Scientist: The target is the YkgJ family cysteine cluster protein from Pseudonocardiaceae, possibly one domain of it, with the sequence MNAASGFHEAYRRIGVTVQQSTETTAQTYALAELLIAKGVIGMDELDRARRGVENRLTKSAEDAGMGVQLADEPDKYALSEAEEVRIDCAARYELCHGACCKLRFALSEQDIHEGMVRWDLSAPYLNLQRADGLCVHSNAQTHHCDIYAQRPGVCRRYDCRQDRRIWLDFDNRQINPELNA
The starting binder, a minibinder, has the sequence SKIAETIVELIPELEYLKRALAEIIKNFQEKVKKKGPDNVTDDEFEEFIGQLDQLQEMFKEHNKKLLSI

Here is the predicted structure of the unmutated complex.
């Protein structure tokens, strides 16, 4: 696909999706307004239900770790040497198979706005995983991260050497036998 | 009431879908601006189009919930 064809399709799809967003928005609020106008639901009833739903959604986000993306996080590119975990992953992926990419975690606002890291559109803002449970940025052939230089701050601070789900003994190259079970 | 609770749950879902759409469009446009239009790869186009297709399906599922009231 050449660049002109790619941009044509992309902008066509933007147009379709924006129109659908507009129609869905109009339908949702029109229905709510009609139900209120016809007395099927009261304004006080709707306000109480709204507060209840907001509390449940806040709770659900906290339980899934999604609240991290609303908090101030340090610039992932300015982490000190003590904060950033540096592991020679190239020497170890034959043992661990990039098992850290099976972890599910919330992305930061920096990760989302930078546009390099994909998130799960159906479970915002958790990292996006393939059907096999690995992060979409895990290379299917090498098991290394395809966006290593731009990886999330969580990944930069994660120290798999202390994670017994992966390593029984990192220094002696002893992988957890249940890792691949 | 169940009707009120359902509509109230659909509103935050809708507002998220609208925000996610705006964010992926913005991220794609910024990528094009930084790389230059001739340097956008086929994989990058396919990724963006796939994100739009997923949002389209989520909007459709939202509408199904709305019409089931």
């Amino acid at each position: 696909m050449n660049a002109a064809s790619g941009f044509h399709e992309a902008y066509r799809r933007i147009g379709v999706t924006v129109q659908q967003s507009t129609e869905t928005t109009a339908q949702t609020y029109a229905l709510a307004e009609l139900l209120i106008a016809k007395g099927v639901i009261g304004m006080d009833e709707l306000d109480r239900a709204r507060r209840g739903v907001e509390n449940r959604l806040t709770k659900s986000a906290e339980d899934a770790g999604m609240g991290v993306q609303l908090a101030d996080e340090p610039d992932k590119y300015a982490l000190s040497e003590a904060e950033e975990v540096r592991i020679d992953c190239a020497a170890r992926y034959e043992l661990c198979h990039g098992a850290c990419c099976k972890l599910r975690f919330a992305l930061s606002e920096q990760d989302i706005h930078e546009g390099m890291v994909r998130w799960d559109l159906s479970a915002p803002y958790l990292n996006l995983q393939r059907a096999d449970g690995l992060c979409v940025h895990s290379n299917a052939q090498t098991h290394h991260c395809d966006i290593y230089a731009q990886r999330p701050g969580v990944c930069r601070r994660y120290d798999c050497r202390q994670d017994r789900r992966i390593w029984l003994d990192f220094d002696n190259r002893q992988i957890n036998p249940e890792l691949n079970a | 009431s169940k009707i009120a609770e359902t509509i109230v749950e659909l509103i935050p879902e809708l507002e998220y879908l609208k925000r996610a759409l705006a964010e992926i469009i913005k991220n794609f446009q910024e990528k094009v601006k930084k790389k230059g239009p001739d340097n956008v790869t086929d994989d990058e186009f396919e990724e963006f189009i796939g994100q739009l297709d997923q949002l389209q399906e989520m909007f459709k599922e939202h509408n199904k919930k709305l019409l089931s009231i």
Structures and outcomes alike are computed: better or worse here means how good the predicted interface looks, and no experiment stands behind it.

Scientist: The first variant is Tyr16→Phe/Leu66→Tyr, one edit in each binder helix. How does it fare?

Colleague: It ranks far worse, so the parent stays as it is. In the parent, the binder's Tyr16 hydrogen-bonds to the backbone of the target's Leu121 and rests against Leu121 and Pro124. Leu66, near the end of helix 2, covers the target's Gln27, Thr28 and Leu31. The model can't place either new side chain with confidence. Phe lacks the hydroxyl that Tyr16 uses, which probably hurts, but the pair doesn't show how much each edit costs.

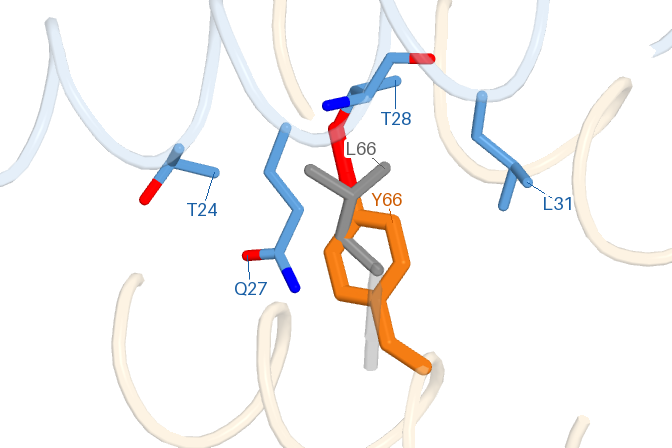
Leu66→Tyr, with the target's Thr24, Gln27, Thr28 and Leu31; the old side chain is gray, the new one orange and the target's residues blue. The close-ups each come from a single predicted structure, whose polar contacts are dashed; some don't hold up in repeat predictions, and the text doesn't count them.

Scientist: Next is Phe45→Gln/Phe59→Gln, both in helix 2. What happens?

Colleague: A large predicted loss, and the parent is kept. Phe45 sits on the target's Met1, Gly6 and Phe7, while Phe59 lies against Gln20, Ser21 and Thr24. After the edits, neither position has a reliable placement. Gln is polar and has no aromatic ring, so it is likely a poor stand-in, at least beside Met1 and Phe7. The two edits can't be separated.

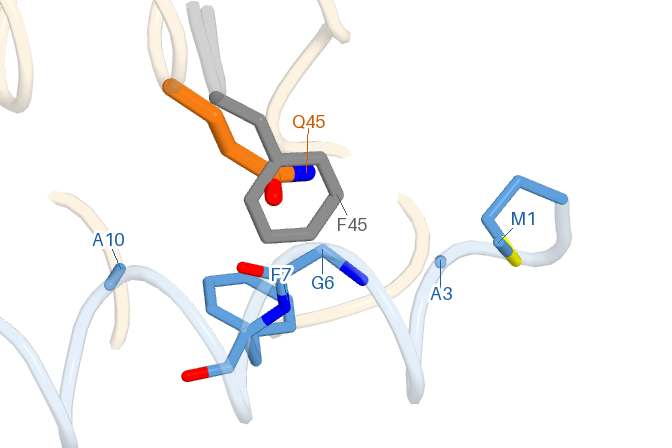
Phe45→Gln, with the target's Met1, Ala3, Gly6, Phe7 and Ala10.

Scientist: What about Gln51→Arg, also in helix 2?

Colleague: Predicted affinity hardly moves, and the edit isn't carried forward. Gln51 touches the target's Leu121. Arg keeps that contact and adds a hydrogen bond to the backbone of the target's Trp119. Elsewhere, the binder's Arg19 gains a salt bridge with Glu109. On paper that is a richer interface, yet the ranking doesn't reflect it, and the contacts don't say why.

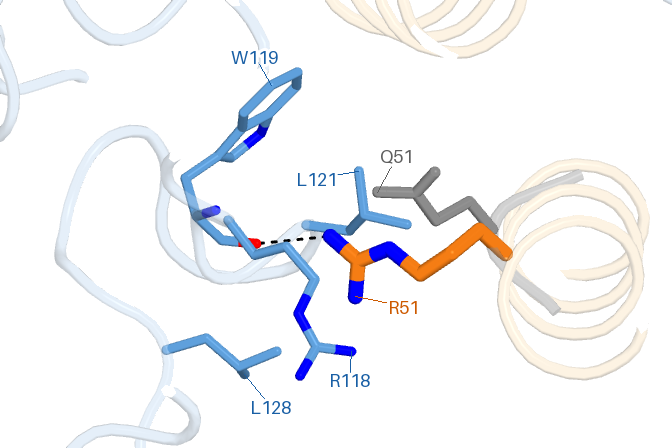
Gln51→Arg, with the target's Arg118, Trp119, Leu121 and Leu128.

Scientist: Then Lys26→Phe/Phe59→Met, one edit per helix?

Colleague: This variant is a poorer predicted binder, so the parent stands. Lys26 only grazes the target's His113, and Phe in its place finds no lasting contact. At 59, Met still reaches Gln20 and Ser21 but gives up Thr24. Nearby, Gln56 trades its hydrogen bond to the target's Thr17 for bonds to Arg13 and Gln20. An exposed Phe at 26 and a lost ring at 59 could each contribute; the variant doesn't tell them apart.

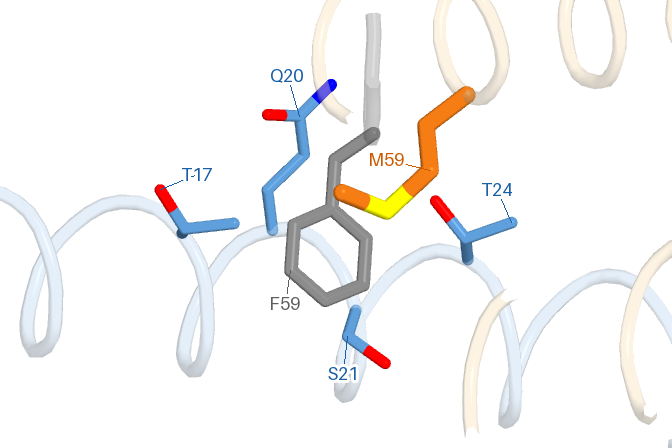
Phe59→Met, with the target's Thr17, Gln20, Ser21 and Thr24.

Scientist: Glu15→Ala, in helix 1, takes away a charged side chain. Does it matter?

Colleague: Barely: it ranks about level with the parent, which is retained. Glu15 hydrogen-bonds to the target's Tyr29, and Ala makes no steady contact at all. The binder's Ile11 and Leu14 also lose their touch on Tyr29. As all this goes at little predicted cost, the hydrogen bond probably contributes little.

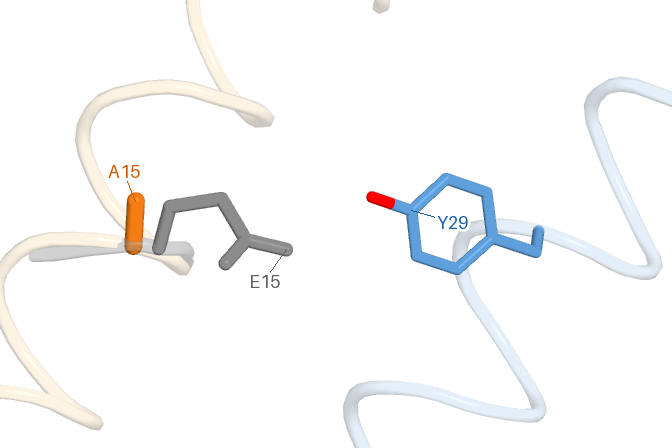
Glu15→Ala, with the target's Tyr29.

Scientist: And Leu14→Tyr/Gln56→Leu?

Colleague: It is expected to be a much weaker binder, and the parent remains. Leu14, in helix 1, nestles among the target's Thr24, Thr25, Thr28 and Tyr29. Gln56, in helix 2, hydrogen-bonds to Thr17 through its side chain and to Gln20 through its backbone. Both replacements lose a dependable position. Tyr may be too bulky at 14, and Leu can't make the side-chain hydrogen bond at 56, but the blame can't be divided.

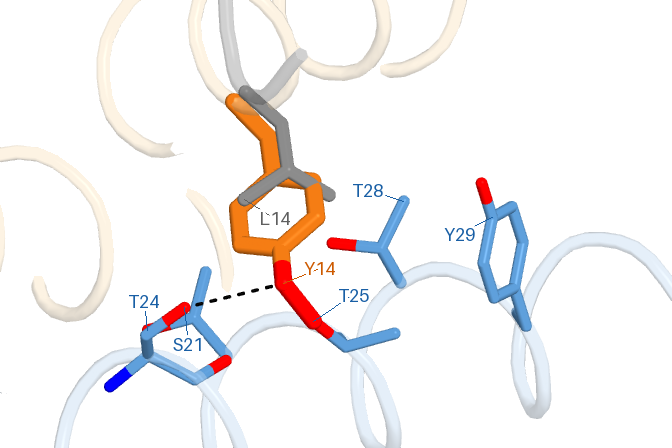
Leu14→Tyr, with the target's Ser21, Thr24, Thr25, Thr28 and Tyr29.

Scientist: Asp53→Glu, in helix 2, keeps the charge and lengthens the side chain. What does that do?

Colleague: No real change in predicted affinity, so the parent keeps Asp53. Asp53 forms a salt bridge with the target's Arg13. Glu forms it too and also lies along Arg13. The shared negative charge is likely what counts, with the extra length adding nothing visible.

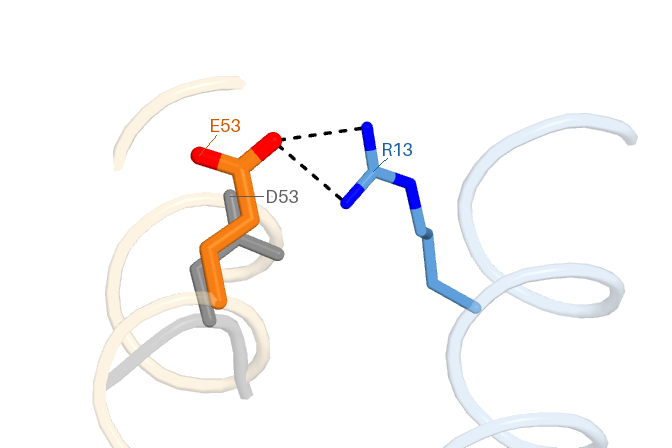
Asp53→Glu, with the target's Arg13.

Scientist: Now Phe28→Tyr, in helix 1, which adds a hydroxyl to the ring?

Colleague: A predicted gain, and Tyr28 becomes part of the new parent. The local contacts don't explain it: Phe28 sits against the target's Phe7 and Ala10, whereas Tyr28 just brushes Ala10. Other changes are mixed. The binder's Phe45 picks up Glu9 and Ala10, and Arg19 pairs with Glu109, but Pro37 and Val40 let go of Phe7. Perhaps Tyr suits a spot at the edge of the contact, though that is a guess.

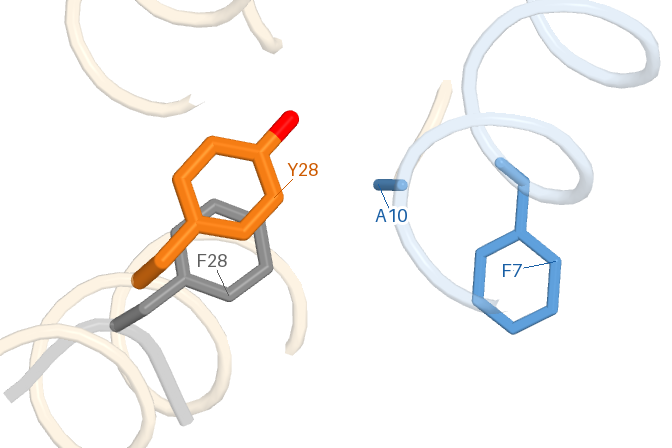
Phe28→Tyr, with the target's Phe7 and Ala10.

Scientist: On that parent, Tyr16→Leu revisits an earlier position, this time alone. How does it rank?

Colleague: Worse, so Tyr16 stays. In this parent, Tyr16 hydrogen-bonds to the target's Trp119 and to the backbone of Leu121, and it also covers Leu121, Pro124 and Tyr125. Leu touches only Gly67. It has neither a hydroxyl nor a ring, so losing both the hydrogen bonds and the broad contact plausibly accounts for the drop.

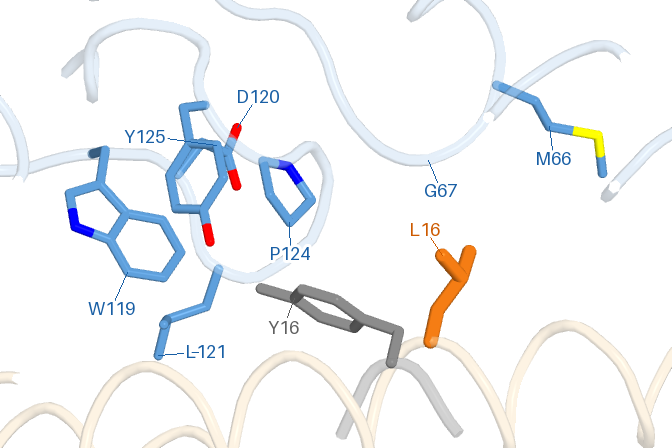
Tyr16→Leu, with the target's Met66, Gly67, Trp119, Asp120, Leu121, Pro124 and Tyr125.

Scientist: Next, Ile25→Met/Asn27→Asp, two close neighbours in helix 1?

Colleague: Predicted affinity decreases sharply, and the parent is unchanged. Ile25 leans on the target's Ile14, and Asn27 on Gly115. Neither new side chain settles into a trustworthy position. Asp brings a negative charge that Asn lacks, which may be unwelcome there, but nothing isolates it from the Met edit.

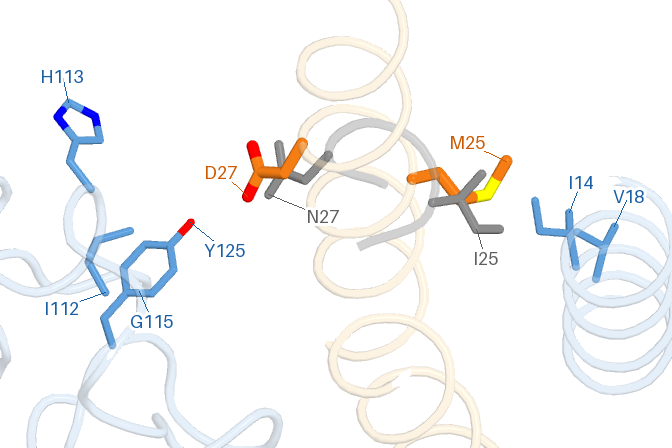
Ile25→Met/Asn27→Asp, with the target's Ile14, Val18, Ile112, His113, Gly115 and Tyr125.

Scientist: Phe48→Tyr, in helix 2, is another Phe-to-Tyr edit. Same result as at 28?

Colleague: No, this one is a much poorer predicted binder, and Phe48 is kept. It rests against the target's Ala10 and Ile14, both nonpolar. With Tyr, the model loses confidence in the placement. The added hydroxyl is probably a poor match for those nonpolar neighbours. The same swap can evidently score in opposite directions at two positions near Ala10.

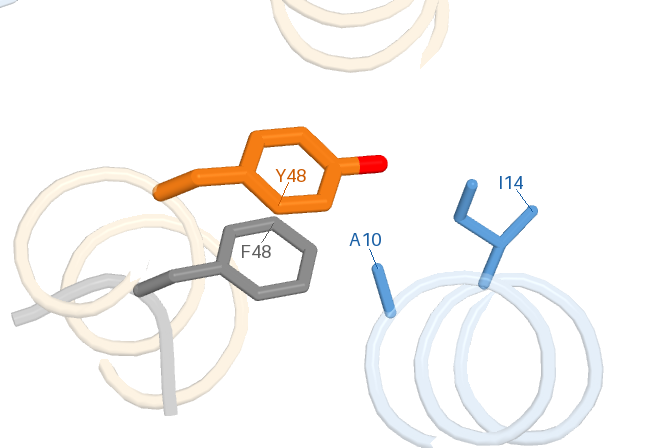
Phe48→Tyr, with the target's Ala10 and Ile14.

Scientist: Then Ala4→Arg/Ile11→Glu, both in helix 1?

Colleague: Another large predicted loss, with no change to the parent. Ala4 is a small residue against the target's Glu45 and Leu46, and Ile11 lies on Tyr29. Neither replacement is placed convincingly. Both edits put a large or charged group where a nonpolar one sat, a likely problem, though the share of each is unknown.

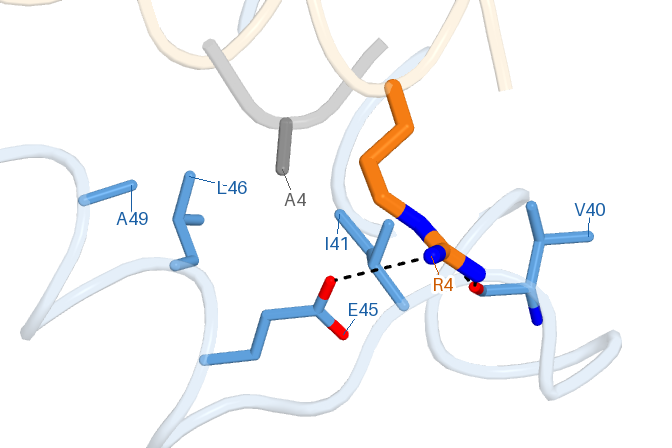
Ala4→Arg, with the target's Val40, Ile41, Glu45, Leu46 and Ala49.

Scientist: Glu47→Asp, in helix 2, shortens an acid. Any effect?

Colleague: Next to none, and the parent keeps Glu47. Glu47 both lies along the target's Arg118 and forms a salt bridge with it. Asp holds on to the salt bridge alone, while the binder's Gln51 moves into contact with Arg118. As at 53, retaining the negative charge seems to be enough.

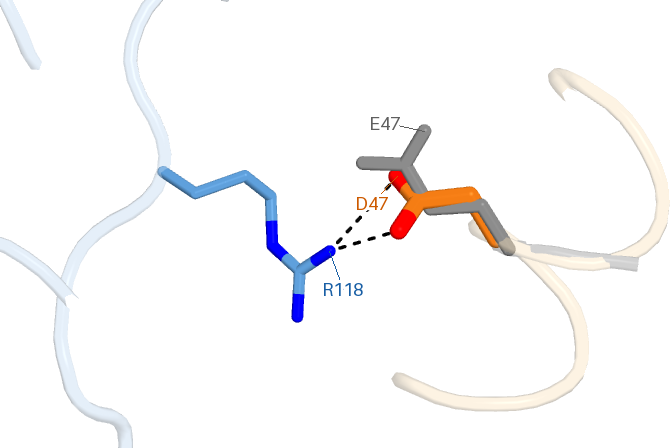
Glu47→Asp, with the target's Arg118.

Scientist: What does Pro12→Val do in helix 1?

Colleague: It ranks on a par with the parent and isn't adopted. Pro12 has no steady contact in this parent, and Val merely skims the target's Leu57. Small contacts from the binder's Ser1 and Val8 to Glu45 and Leu46 disappear. With so little interface at stake here, a flat result is unsurprising.

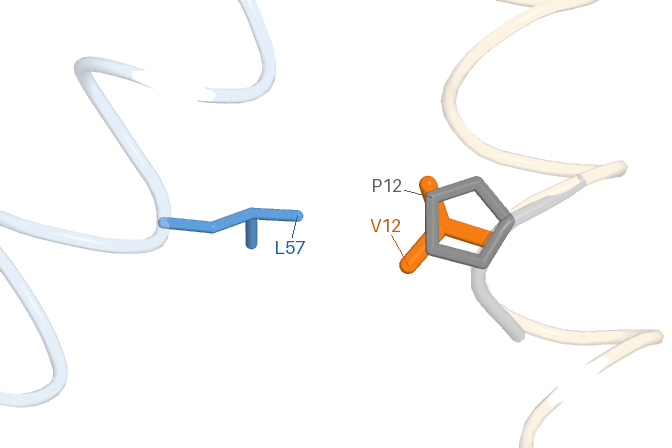
Pro12→Val, with the target's Leu57.

Scientist: Glu23→Gln/Ile49→Phe changes one residue in each helix. What is the outcome?

Colleague: It is a better predicted binder, and both edits are carried into the new parent. Glu23 touches the target's Ile112 and hydrogen-bonds to His113; Gln23 instead lies against Ile112, His113 and Trp119. Ile49 reaches only Arg13, while Phe49 spreads over Met1, Glu9, Ala10 and Arg13. The larger ring plausibly helps, but the gain belongs to the pair. It comes even though the Arg19 salt bridge with Glu109 is lost.

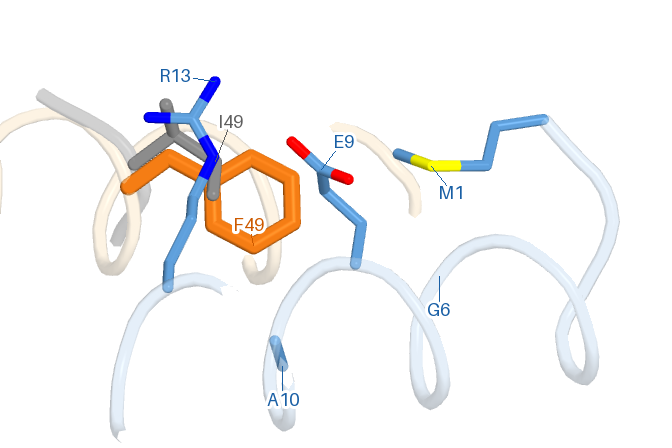
Ile49→Phe, with the target's Met1, Gly6, Glu9, Ala10 and Arg13.

Scientist: Gln23→Ser then changes one of those two positions again. Does it hold up?

Colleague: It ranks far worse, so Gln23 stays. Ser keeps Trp119 but drops Ile112 and His113, probably because it is so much shorter. Farther away, the binder's Asn63 also loses its hydrogen bond to the target's Gln27.

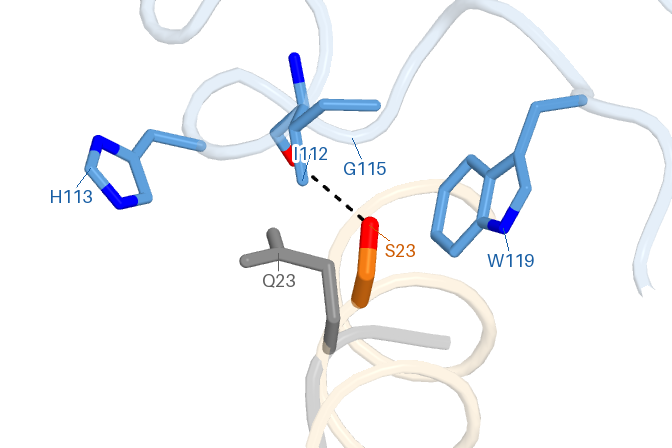
Gln23→Ser, with the target's Ile112, His113, Gly115 and Trp119.

Scientist: Pro37→Tyr, in the loop between the helices, offers a bigger side chain. Does it pay?

Colleague: No, it brings a large predicted loss, and Pro37 is retained. Pro37 touches the target's Phe7; Tyr37 touches Phe7 plus Ala3 and Ala4. Yet the binder's Val32 loses Phe7, and Asn63 loses Gln27. Those losses look too small to explain the size of the fall, so the cause stays open.

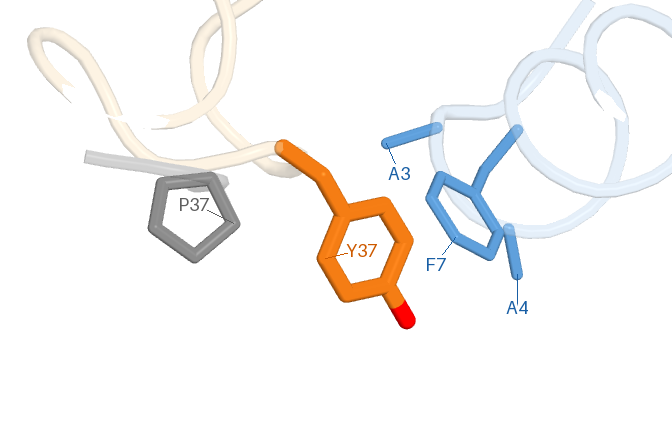
Pro37→Tyr, with the target's Ala3, Ala4 and Phe7.

Scientist: And Asn63→Ser, late in helix 2?

Colleague: It is expected to be a weaker binder, and the parent keeps Asn63. Asn63 hydrogen-bonds to the target's Thr24 and Gln27, while Ser bonds only to Gln27. The shorter side chain likely can't serve both. New contacts from Ile7 and Val8 to the target's Ala32 and Leu46 don't make up for it.

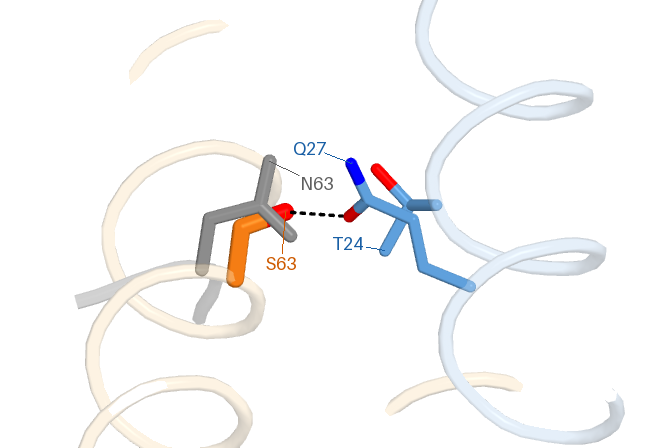
Asn63→Ser, with the target's Thr24 and Gln27.

Scientist: So which design is the overall best?

Colleague: The parent that came out of Glu23→Gln/Ile49→Phe. It carries those two edits plus Phe28→Tyr, and its predicted gain over the starting design is large. Its sequence is SKIAETIVELIPELEYLKRALAQIIKNYQEKVKKKGPDNVTDDEFEEFFGQLDQLQEMFKEHNKKLLSI

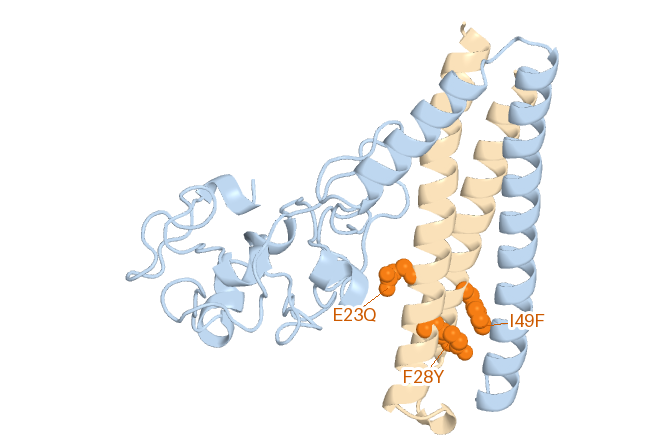
The whole final complex, with the target pale blue, the binder pale orange and the side chains that differ from the start as orange spheres.

Scientist: What does this target want from a binder?

Colleague: The predictions favor two helices with a mostly nonpolar face and polar groups at chosen points. Near the target's Met1, Phe7, Ala10 and Arg13, they favor aromatics at 45, 48 and 49, with Phe rather than Tyr at 48 and Tyr rather than Phe at 28. The evidence for 45 and 49 comes from paired edits.

Position 16 calls for Tyr, which combines a ring with hydrogen bonds around Trp119 and Leu121. Position 23 wants Gln's reach rather than Ser, and 63 wants Asn. An acid at 47 and at 53 suits Arg118 and Arg13, and either length will do.

Scientist: And what should be avoided?

Colleague: Tyr at 37, even though it adds contacts. Be wary too of polar or charged replacements at the nonpolar positions 11, 45 and 59, and of changes at 4, 14, 25, 27, 56 and 66; those warnings rest on combined edits, so they are weaker. Positions 12, 15 and 51 look tolerant of the single edits tried. More contacts alone don't reliably mean a better predicted binder.